# Substitutions in a nanobody against a Snodgrassella DUF2158 protein

The target is a DUF2158 domain-containing protein from Snodgrassella.

Target sequence: MNYPNGDEIRAGDILGLEGGMTGLVLCSFDSKDYLPEFDYEFWIDTCKTGIMVDTDVAGLIHYSEPNSNFKLLKRKSKNSLNTSVF

Starting nanobody, numbered sequentially along the chain: QVQLQESGGGLVQPGGSLRLSCAASGRNFRYAAMSWFRQAPGKEREFVATANGSGGRTFYADSVQGRFTVSRDNAKNTVYLQMNSLKPEDTAVYYCAISAISAQSGPIEYWGQGTQVTVSS

Predicted starting complex, target first:
Amino acid sequence: MNYPNGDEIRAGDILGLEGGMTGLVLCSFDSKDYLPEFDYEFWIDTCKTGIMVDTDVAGLIHYSEPNSNFKLLKRKSKNSLNTSVF
Amino acid sequence: QVQLQESGGGLVQPGGSLRLSCAASGRNFRYAAMSWFRQAPGKEREFVATANGSGGRTFYADSVQGRFTVSRDNAKNTVYLQMNSLKPEDTAVYYCAISAISAQSGPIEYWGQGTQVTVSS
């Protein structure tokens, strides 16, 4: 799954969403790219494709399709994020 | 399928306190939203509280705000609901849930078996 400019969305990205909501990309199912304590094997069976985002106001949101509102705000290393979420 | 197990329910007098626990066996839900719902006899299931993964944010139904506290212990993969100043209208089966939202298809929910809370004089 890509940003509107064609760049790949990666686990660890801080993602801008519609309405000023933001989120941390926990997983890209398409590329098997996910943060260290994300339970990929549990979520892949339900989600199959796309990305899982931990949002600031709505909890976990799964996107199976690209969204024109996706905006890369910041890119973080996956290892530096393993203790900052929750 | 994940197994959620609630515990800590029971009979308590009005004004009393209970602490509910919910654990997920064999899975790590560090990033998932973990929520409490309740269902009284003859009523629809209603939201009580949630602990989100991001920043440890919590949200409460208006009916429990200021009386109930949700918290998490990541090392134990367990969510808690501390219930204070209990009232008869808090009587219900309390369910733990792990949830997400599919932007395309709506709610994704995994439910526990429930634990009974009875507040009676």

All structures and binding effects here are computed rather than measured, so they may be mistaken.

1. Should I expect changing the binder's Ala100 to Asp to boost binding? No, expect a steep decline. In CDR3, Ala100 rests against the target's Trp43 and Leu60, whereas the mutant has no reliably modelled pose. Burying a carboxylate against these hydrophobic side chains probably costs too much. The starting design remains the baseline.

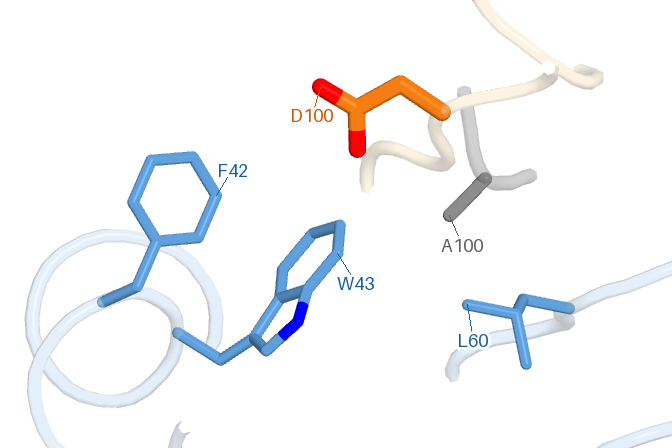
Ala100 to Asp near the target's Phe42, Trp43 and Leu60, with the old side chain gray, the new one orange and target residues blue. In every panel, a dashed line is a polar contact in that particular model; the description keeps to bonds found in a majority of the models.

2. Would you be able to tell me whether Arg27 to Tyr damages the interface? No, it likely benefits binding. This CDR1 arginine forms a salt bridge with the target's Asp39 and touches Phe42. Tyrosine gives up the bridge but lies against both residues and hydrogen-bonds to Trp43. The binder's Asn28 also gains contacts with the target's Glu37 and Asp39, although binder Phe29 leaves Phe42. An aromatic ring with a polar tip seems to suit this spot, and Tyr27 joins the baseline.

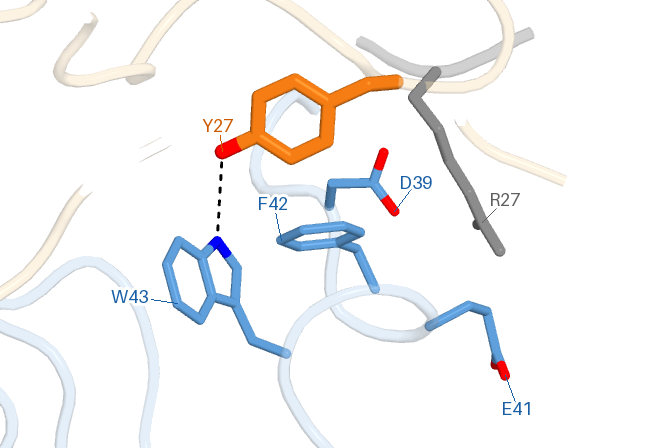
Arg27 to Tyr beside the target's Asp39, Phe42 and Trp43.

3. Is the mutant with Asn28 to Arg and Ser102 to Gln predicted to be the better binder? Yes, it is predicted better. In CDR1, Arg28 hydrogen-bonds to the target's backbone at Pro36, where asparagine used Glu37, and adds contact with Phe38. In CDR3, Ser102 only grazes the target's His62, while glutamine presses against it and forms a hydrogen bond. Longer reach may help at both sites, but their shares cannot be separated. Both substitutions are carried forward.

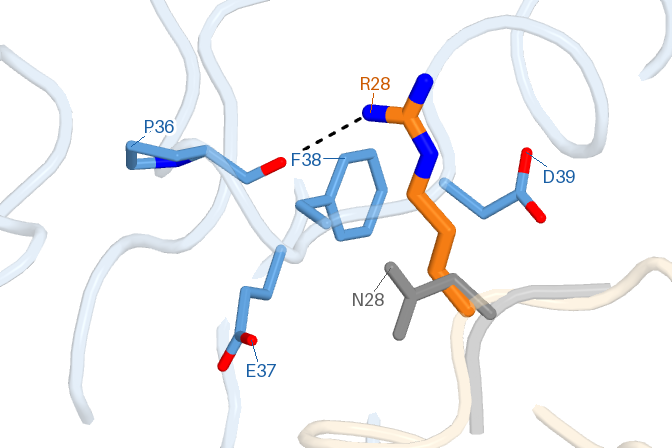
Asn28 to Arg along the target's Pro36, Glu37, Phe38 and Asp39.

4. Can you tell me, please, whether binding gets worse or better with Ala33 to Val? Better, most likely. Alanine at this CDR1 position touches the target's Leu60, and valine reaches Gly59 as well. Its two extra methyl groups plausibly fill spare room without burying a polar group. Val33 enters the baseline.

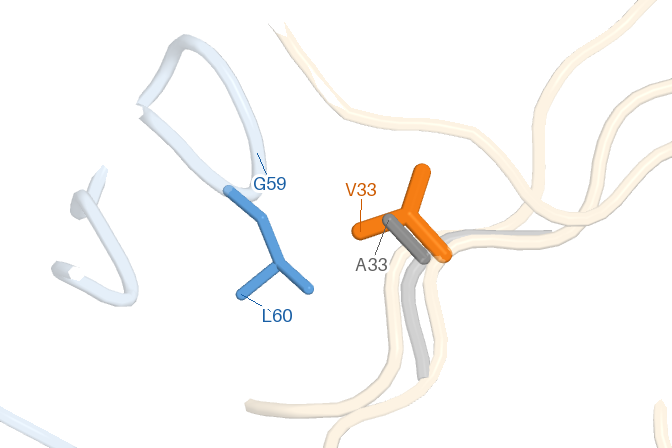
Ala33 to Val next to the target's Gly59 and Leu60.

5. Does Tyr110 to Glu impair binding to the target? Yes, binding is predicted to be severely impaired. The CDR3 tyrosine leans on the target's Phe42, and with glutamate no dependable pose emerges. The likely cause is trading an aromatic partner for a negative charge on an already acidic target. The baseline keeps Tyr110.

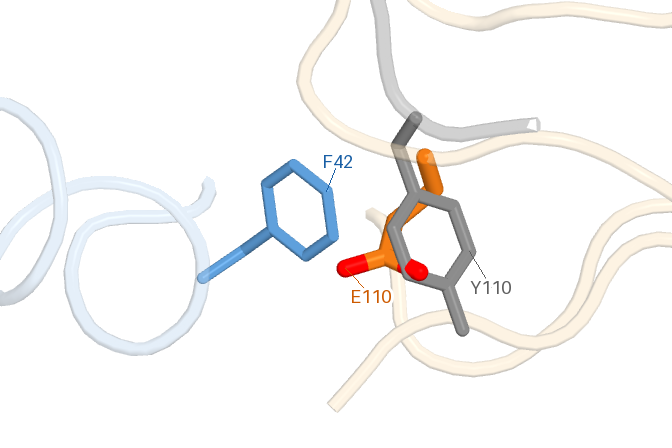
Tyr110 to Glu by the target's Phe42, with the mutant overlaid on the baseline pose.

6. Should I expect returning Tyr27 to Arg to boost binding? No, expect a large decline. Arginine restores the salt bridge to the target's Asp39 but loses the contact with Phe42 and the hydrogen bond to Trp43. Next door, the binder's Arg28 loses its hydrogen bonds to the target's Pro36 and Asp39. As in mutant 2, the ring appears more valuable than the charge pair, perhaps because it also positions its neighbor. Tyr27 stays.

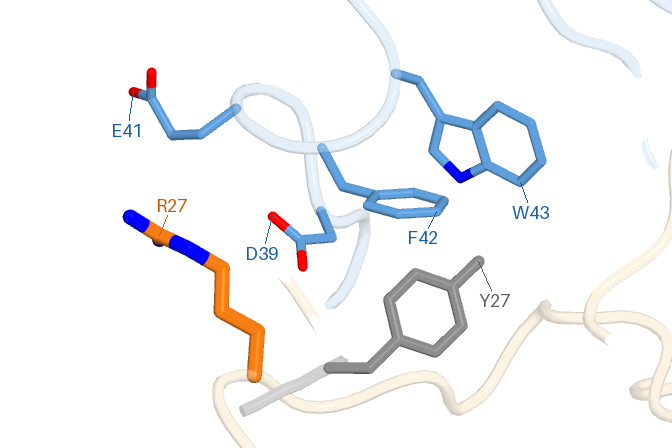
Tyr27 to Arg beside the target's Asp39, Phe42 and Trp43.

7. Would you be able to tell me whether Arg28 to Met with Arg57 to Tyr damages the interface? Yes, binding likely suffers badly. Methionine still covers the target's Glu37 and Phe38 but lacks the hydrogen bonds to Pro36 and Asp39. In CDR2, Arg57 bonds to the backbone of the target's Asp56 and rests on Val57, while tyrosine merely brushes Val57. Either loss could be responsible, as could removing two positive charges near acidic loops. Both arginines remain.

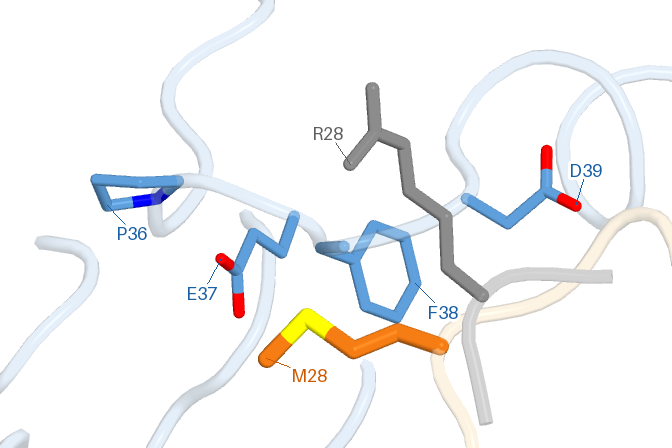
Arg28 to Met along the target's loop from Pro36 to Asp39.

8. Is the Tyr31 to Phe mutant predicted to be the better binder? No, it is predicted to be comparable. Both rings sit in CDR1 against the target's Leu26 and Glu37, and phenylalanine also touches Leu35. The hydroxyl therefore seems dispensable. The baseline retains Tyr31.

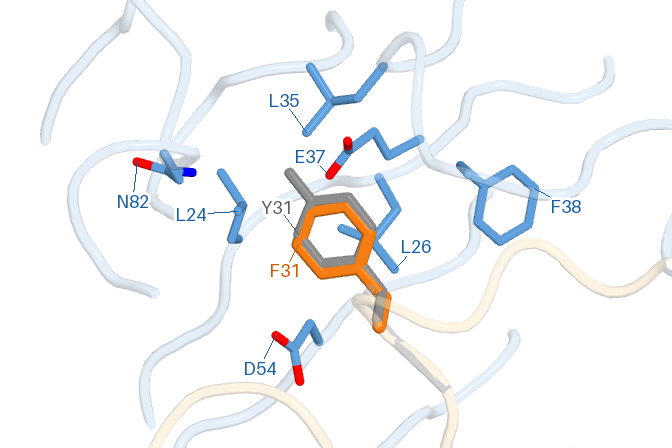
Tyr31 to Phe among target residues including Leu26, Leu35 and Glu37.

9. Can you tell me, please, whether binding gets worse or better with Tyr31 to Thr and Arg57 to Ser? Much worse, most likely. Threonine keeps the target's Leu26 but no longer reaches Glu37. Serine makes no lasting contact, giving up Asp56 and Val57. New hydrogen bonds elsewhere do not compensate. Both side chains may simply be too short, though neither can be blamed alone. The baseline is unchanged.

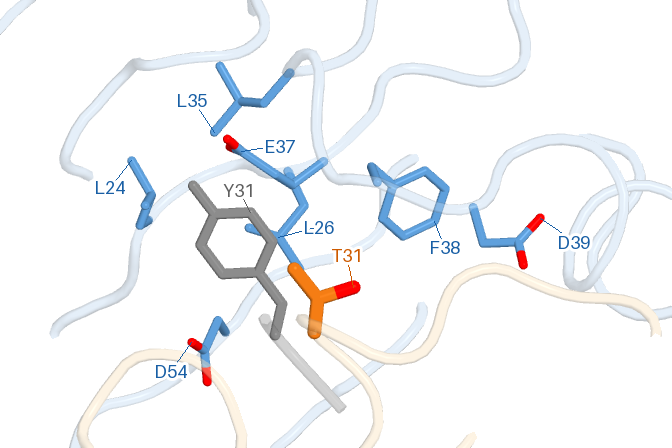
Tyr31 to Thr near the target's Leu26, Leu35 and Glu37.

10. Does Arg30 to Trp impair binding? Yes, a severe impairment is predicted. Both CDR1 side chains touch the target's Glu37, but only arginine hydrogen-bonds to the backbone of Leu81. The binder's Arg28 also loses its packing against the target's Glu37 and Phe38. A bulky, neutral ring probably fits this acidic edge less well than a flexible, positive donor. Arg30 is kept.

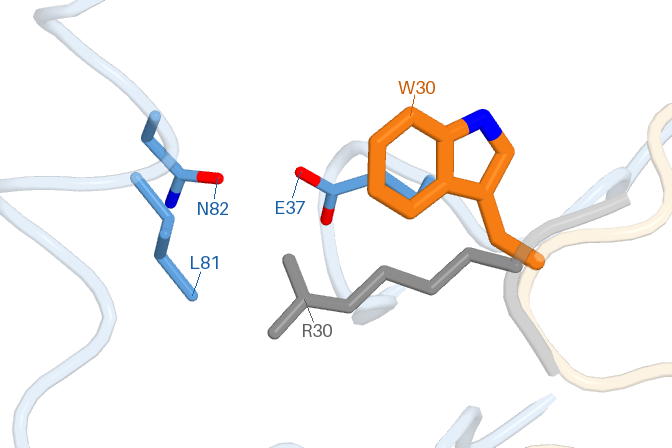
Arg30 to Trp near the target's Glu37, Leu81 and Asn82.

11. Should I expect Ile101 to Phe to boost binding? No, expect essentially no change. This CDR3 residue pairs with the target's strand through backbone hydrogen bonds to Leu60 and His62, and phenylalanine preserves them. Binder Ala100 slips off the target's Leu60, but the main-chain pairing seems to matter more here than the side chain. Ile101 stays in the baseline.

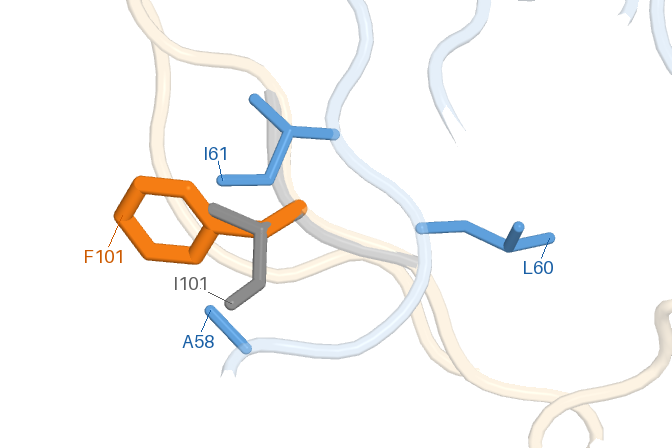
Ile101 to Phe beside the target's Ala58, Leu60 and Ile61.

12. Would you be able to tell me whether Arg28 to His with Ile101 to Trp damages the interface? Yes, binding likely suffers. Histidine holds on to the target's Glu37 and Asp39 but misses Pro36 and Phe38. Tryptophan keeps the strand pairing and, like phenylalanine, leaves binder Ala100 out of contact with the target's Leu60. That resemblance casts suspicion on His28, although tryptophan's greater bulk could contribute. Neither substitution is adopted.

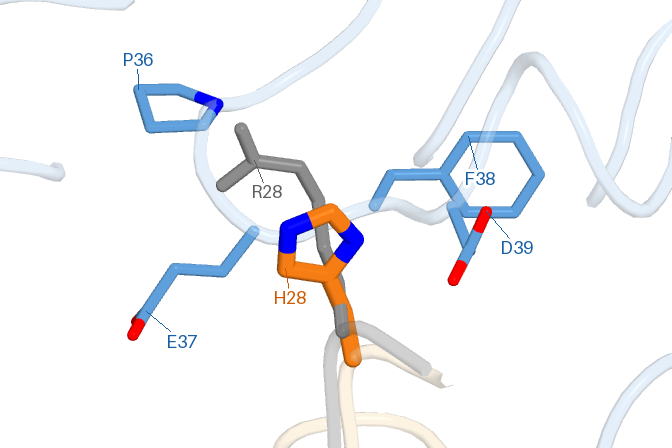
Arg28 to His along the target's Pro36, Glu37, Phe38 and Asp39.

13. Is the Tyr110 to Asp mutant predicted to be the better binder? No, it is predicted far worse. The ring that meets the target's Phe42 is gone, and the mutant cannot be placed with confidence. Two acids now give the same result, though they cannot distinguish the cost of adding charge from that of losing the ring. Tyr110 remains.

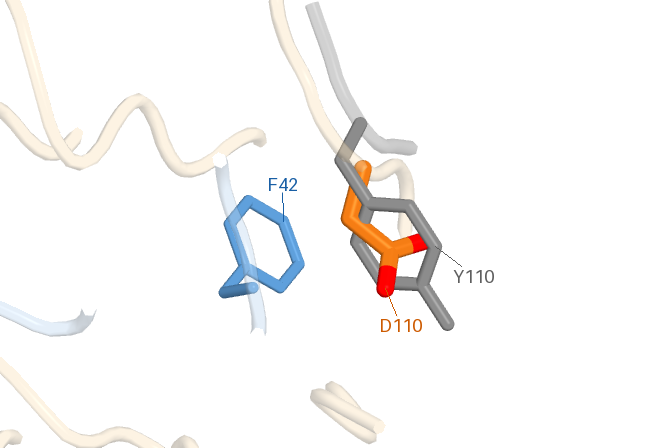
Tyr110 to Asp by the target's Phe42, with the mutant superimposed on the baseline pose.

14. Can you tell me, please, whether binding gets worse or better with Val33 to Asp and Ala103 to Leu? Far worse, most likely. Asp33 gives up the target's Gly59 and Leu60 and lies near the like-charged Asp54. In CDR3, Ala103 pairs with the backbone of the target's His62 and touches Tyr63, whereas leucine meets Trp43 in a shifted pose. Repulsion, disrupted strand pairing or both could explain the decline. The baseline stands.

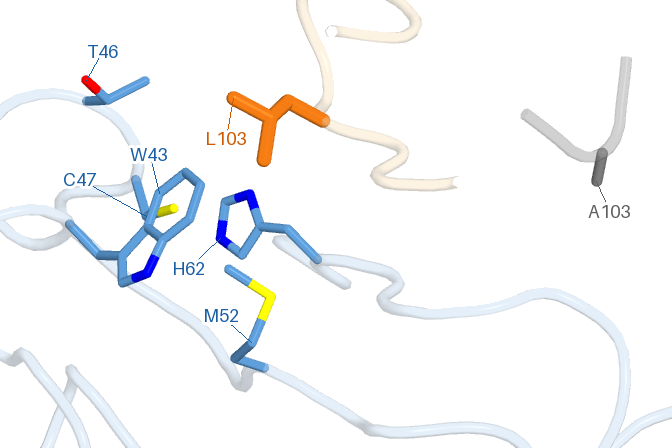
Ala103 to Leu near the target's Trp43, Thr46 and His62, with the baseline binder overlaid on the new pose.

15. Does Ser54 to Gln with Ser99 to Asn impair binding? Yes, binding is predicted to be heavily impaired. The binder's Ser54, in CDR2, hydrogen-bonds to the target's Asp54, while Ser99 in CDR3 just grazes Trp43 and Leu60. The mutant yields no trustworthy pose, so crowding by the larger amides is only a guess. Both serines are retained.

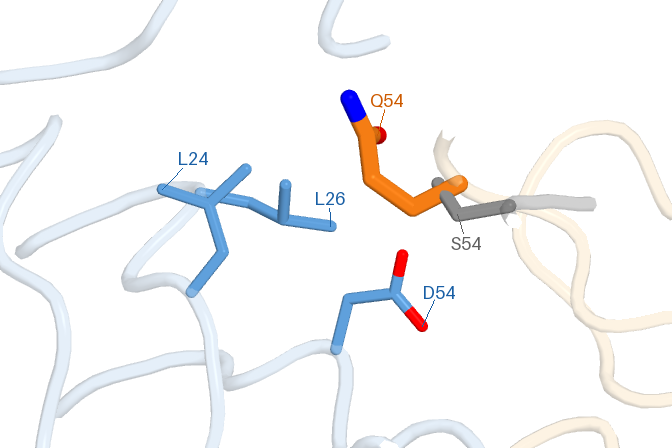
Ser54 to Gln near the target's Leu24, Leu26 and Asp54.

16. Should I expect Phe59 to Tyr with Ile98 to Thr to boost binding? No, expect a decline. The CDR2 ring at position 59 is marginal either way, skimming the target's Val57 before and Asp56 after. In CDR3, Ile98 nestles against the target's Phe42 and Trp43, but threonine holds neither. That lost hydrophobic contact is the likelier cause, though it is not tested alone. Neither substitution is kept.

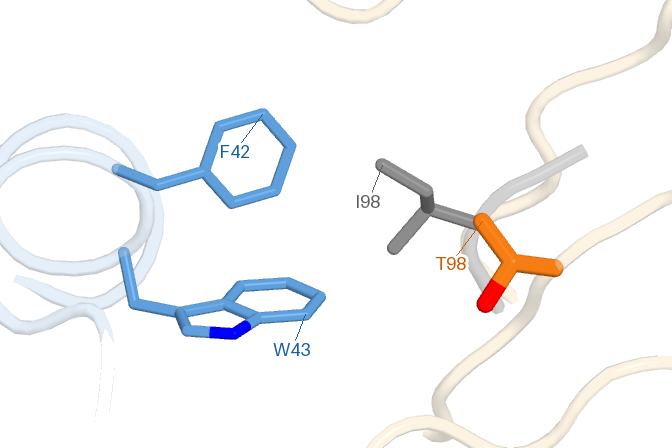
Ile98 to Thr facing the target's Phe42 and Trp43.

The best design overall is the baseline reached with mutant 4, combining Arg27 to Tyr, Asn28 to Arg, Ala33 to Val and Ser102 to Gln. Its interface is confidently modelled, and it is predicted to bind far better than the start.

Final sequence: QVQLQESGGGLVQPGGSLRLSCAASGYRFRYAVMSWFRQAPGKEREFVATANGSGGRTFYADSVQGRFTVSRDNAKNTVYLQMNSLKPEDTAVYYCAISAIQAQSGPIEYWGQGTQVTVSS

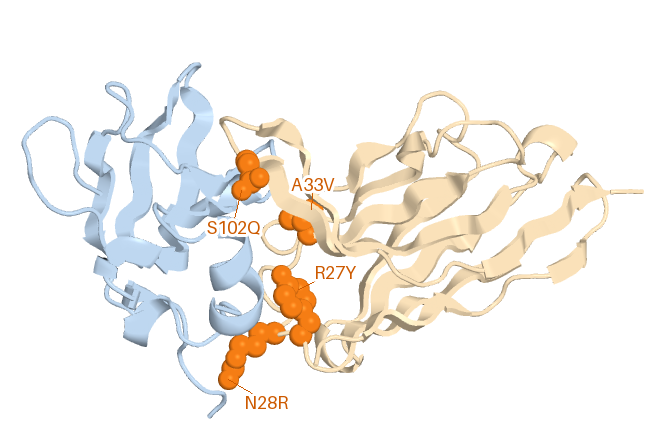
The final complex, with the target pale blue, the binder pale orange and side chains that differ from the start shown as orange spheres.

For this target, the predictions favor covering the helical Phe42 and Trp43 with aromatic and hydrophobic side chains, supplied by the binder's Tyr27, Ile98 and Tyr110. Against the target's Leu60, they favor small nonpolar residues, Val33 and Ala100. Binder positions 101 and 103 pair with the target's strand through their backbones, and 101 accepts either Ile or Phe. Between them, Gln102 offers a hydrogen bond to the target's His62.

Around the target's acidic loops, the predictions favor long, positive hydrogen-bond donors at binder positions 28, 30 and 57, though only Arg30 is tested alone. They also support either Tyr or Phe at 31, against the target's Leu26, and keeping Ser54 opposite its Asp54. They argue against acids at binder positions 100 and 110, and probably 33, against tryptophan at 30, and against trading the ring at 27 for a salt bridge.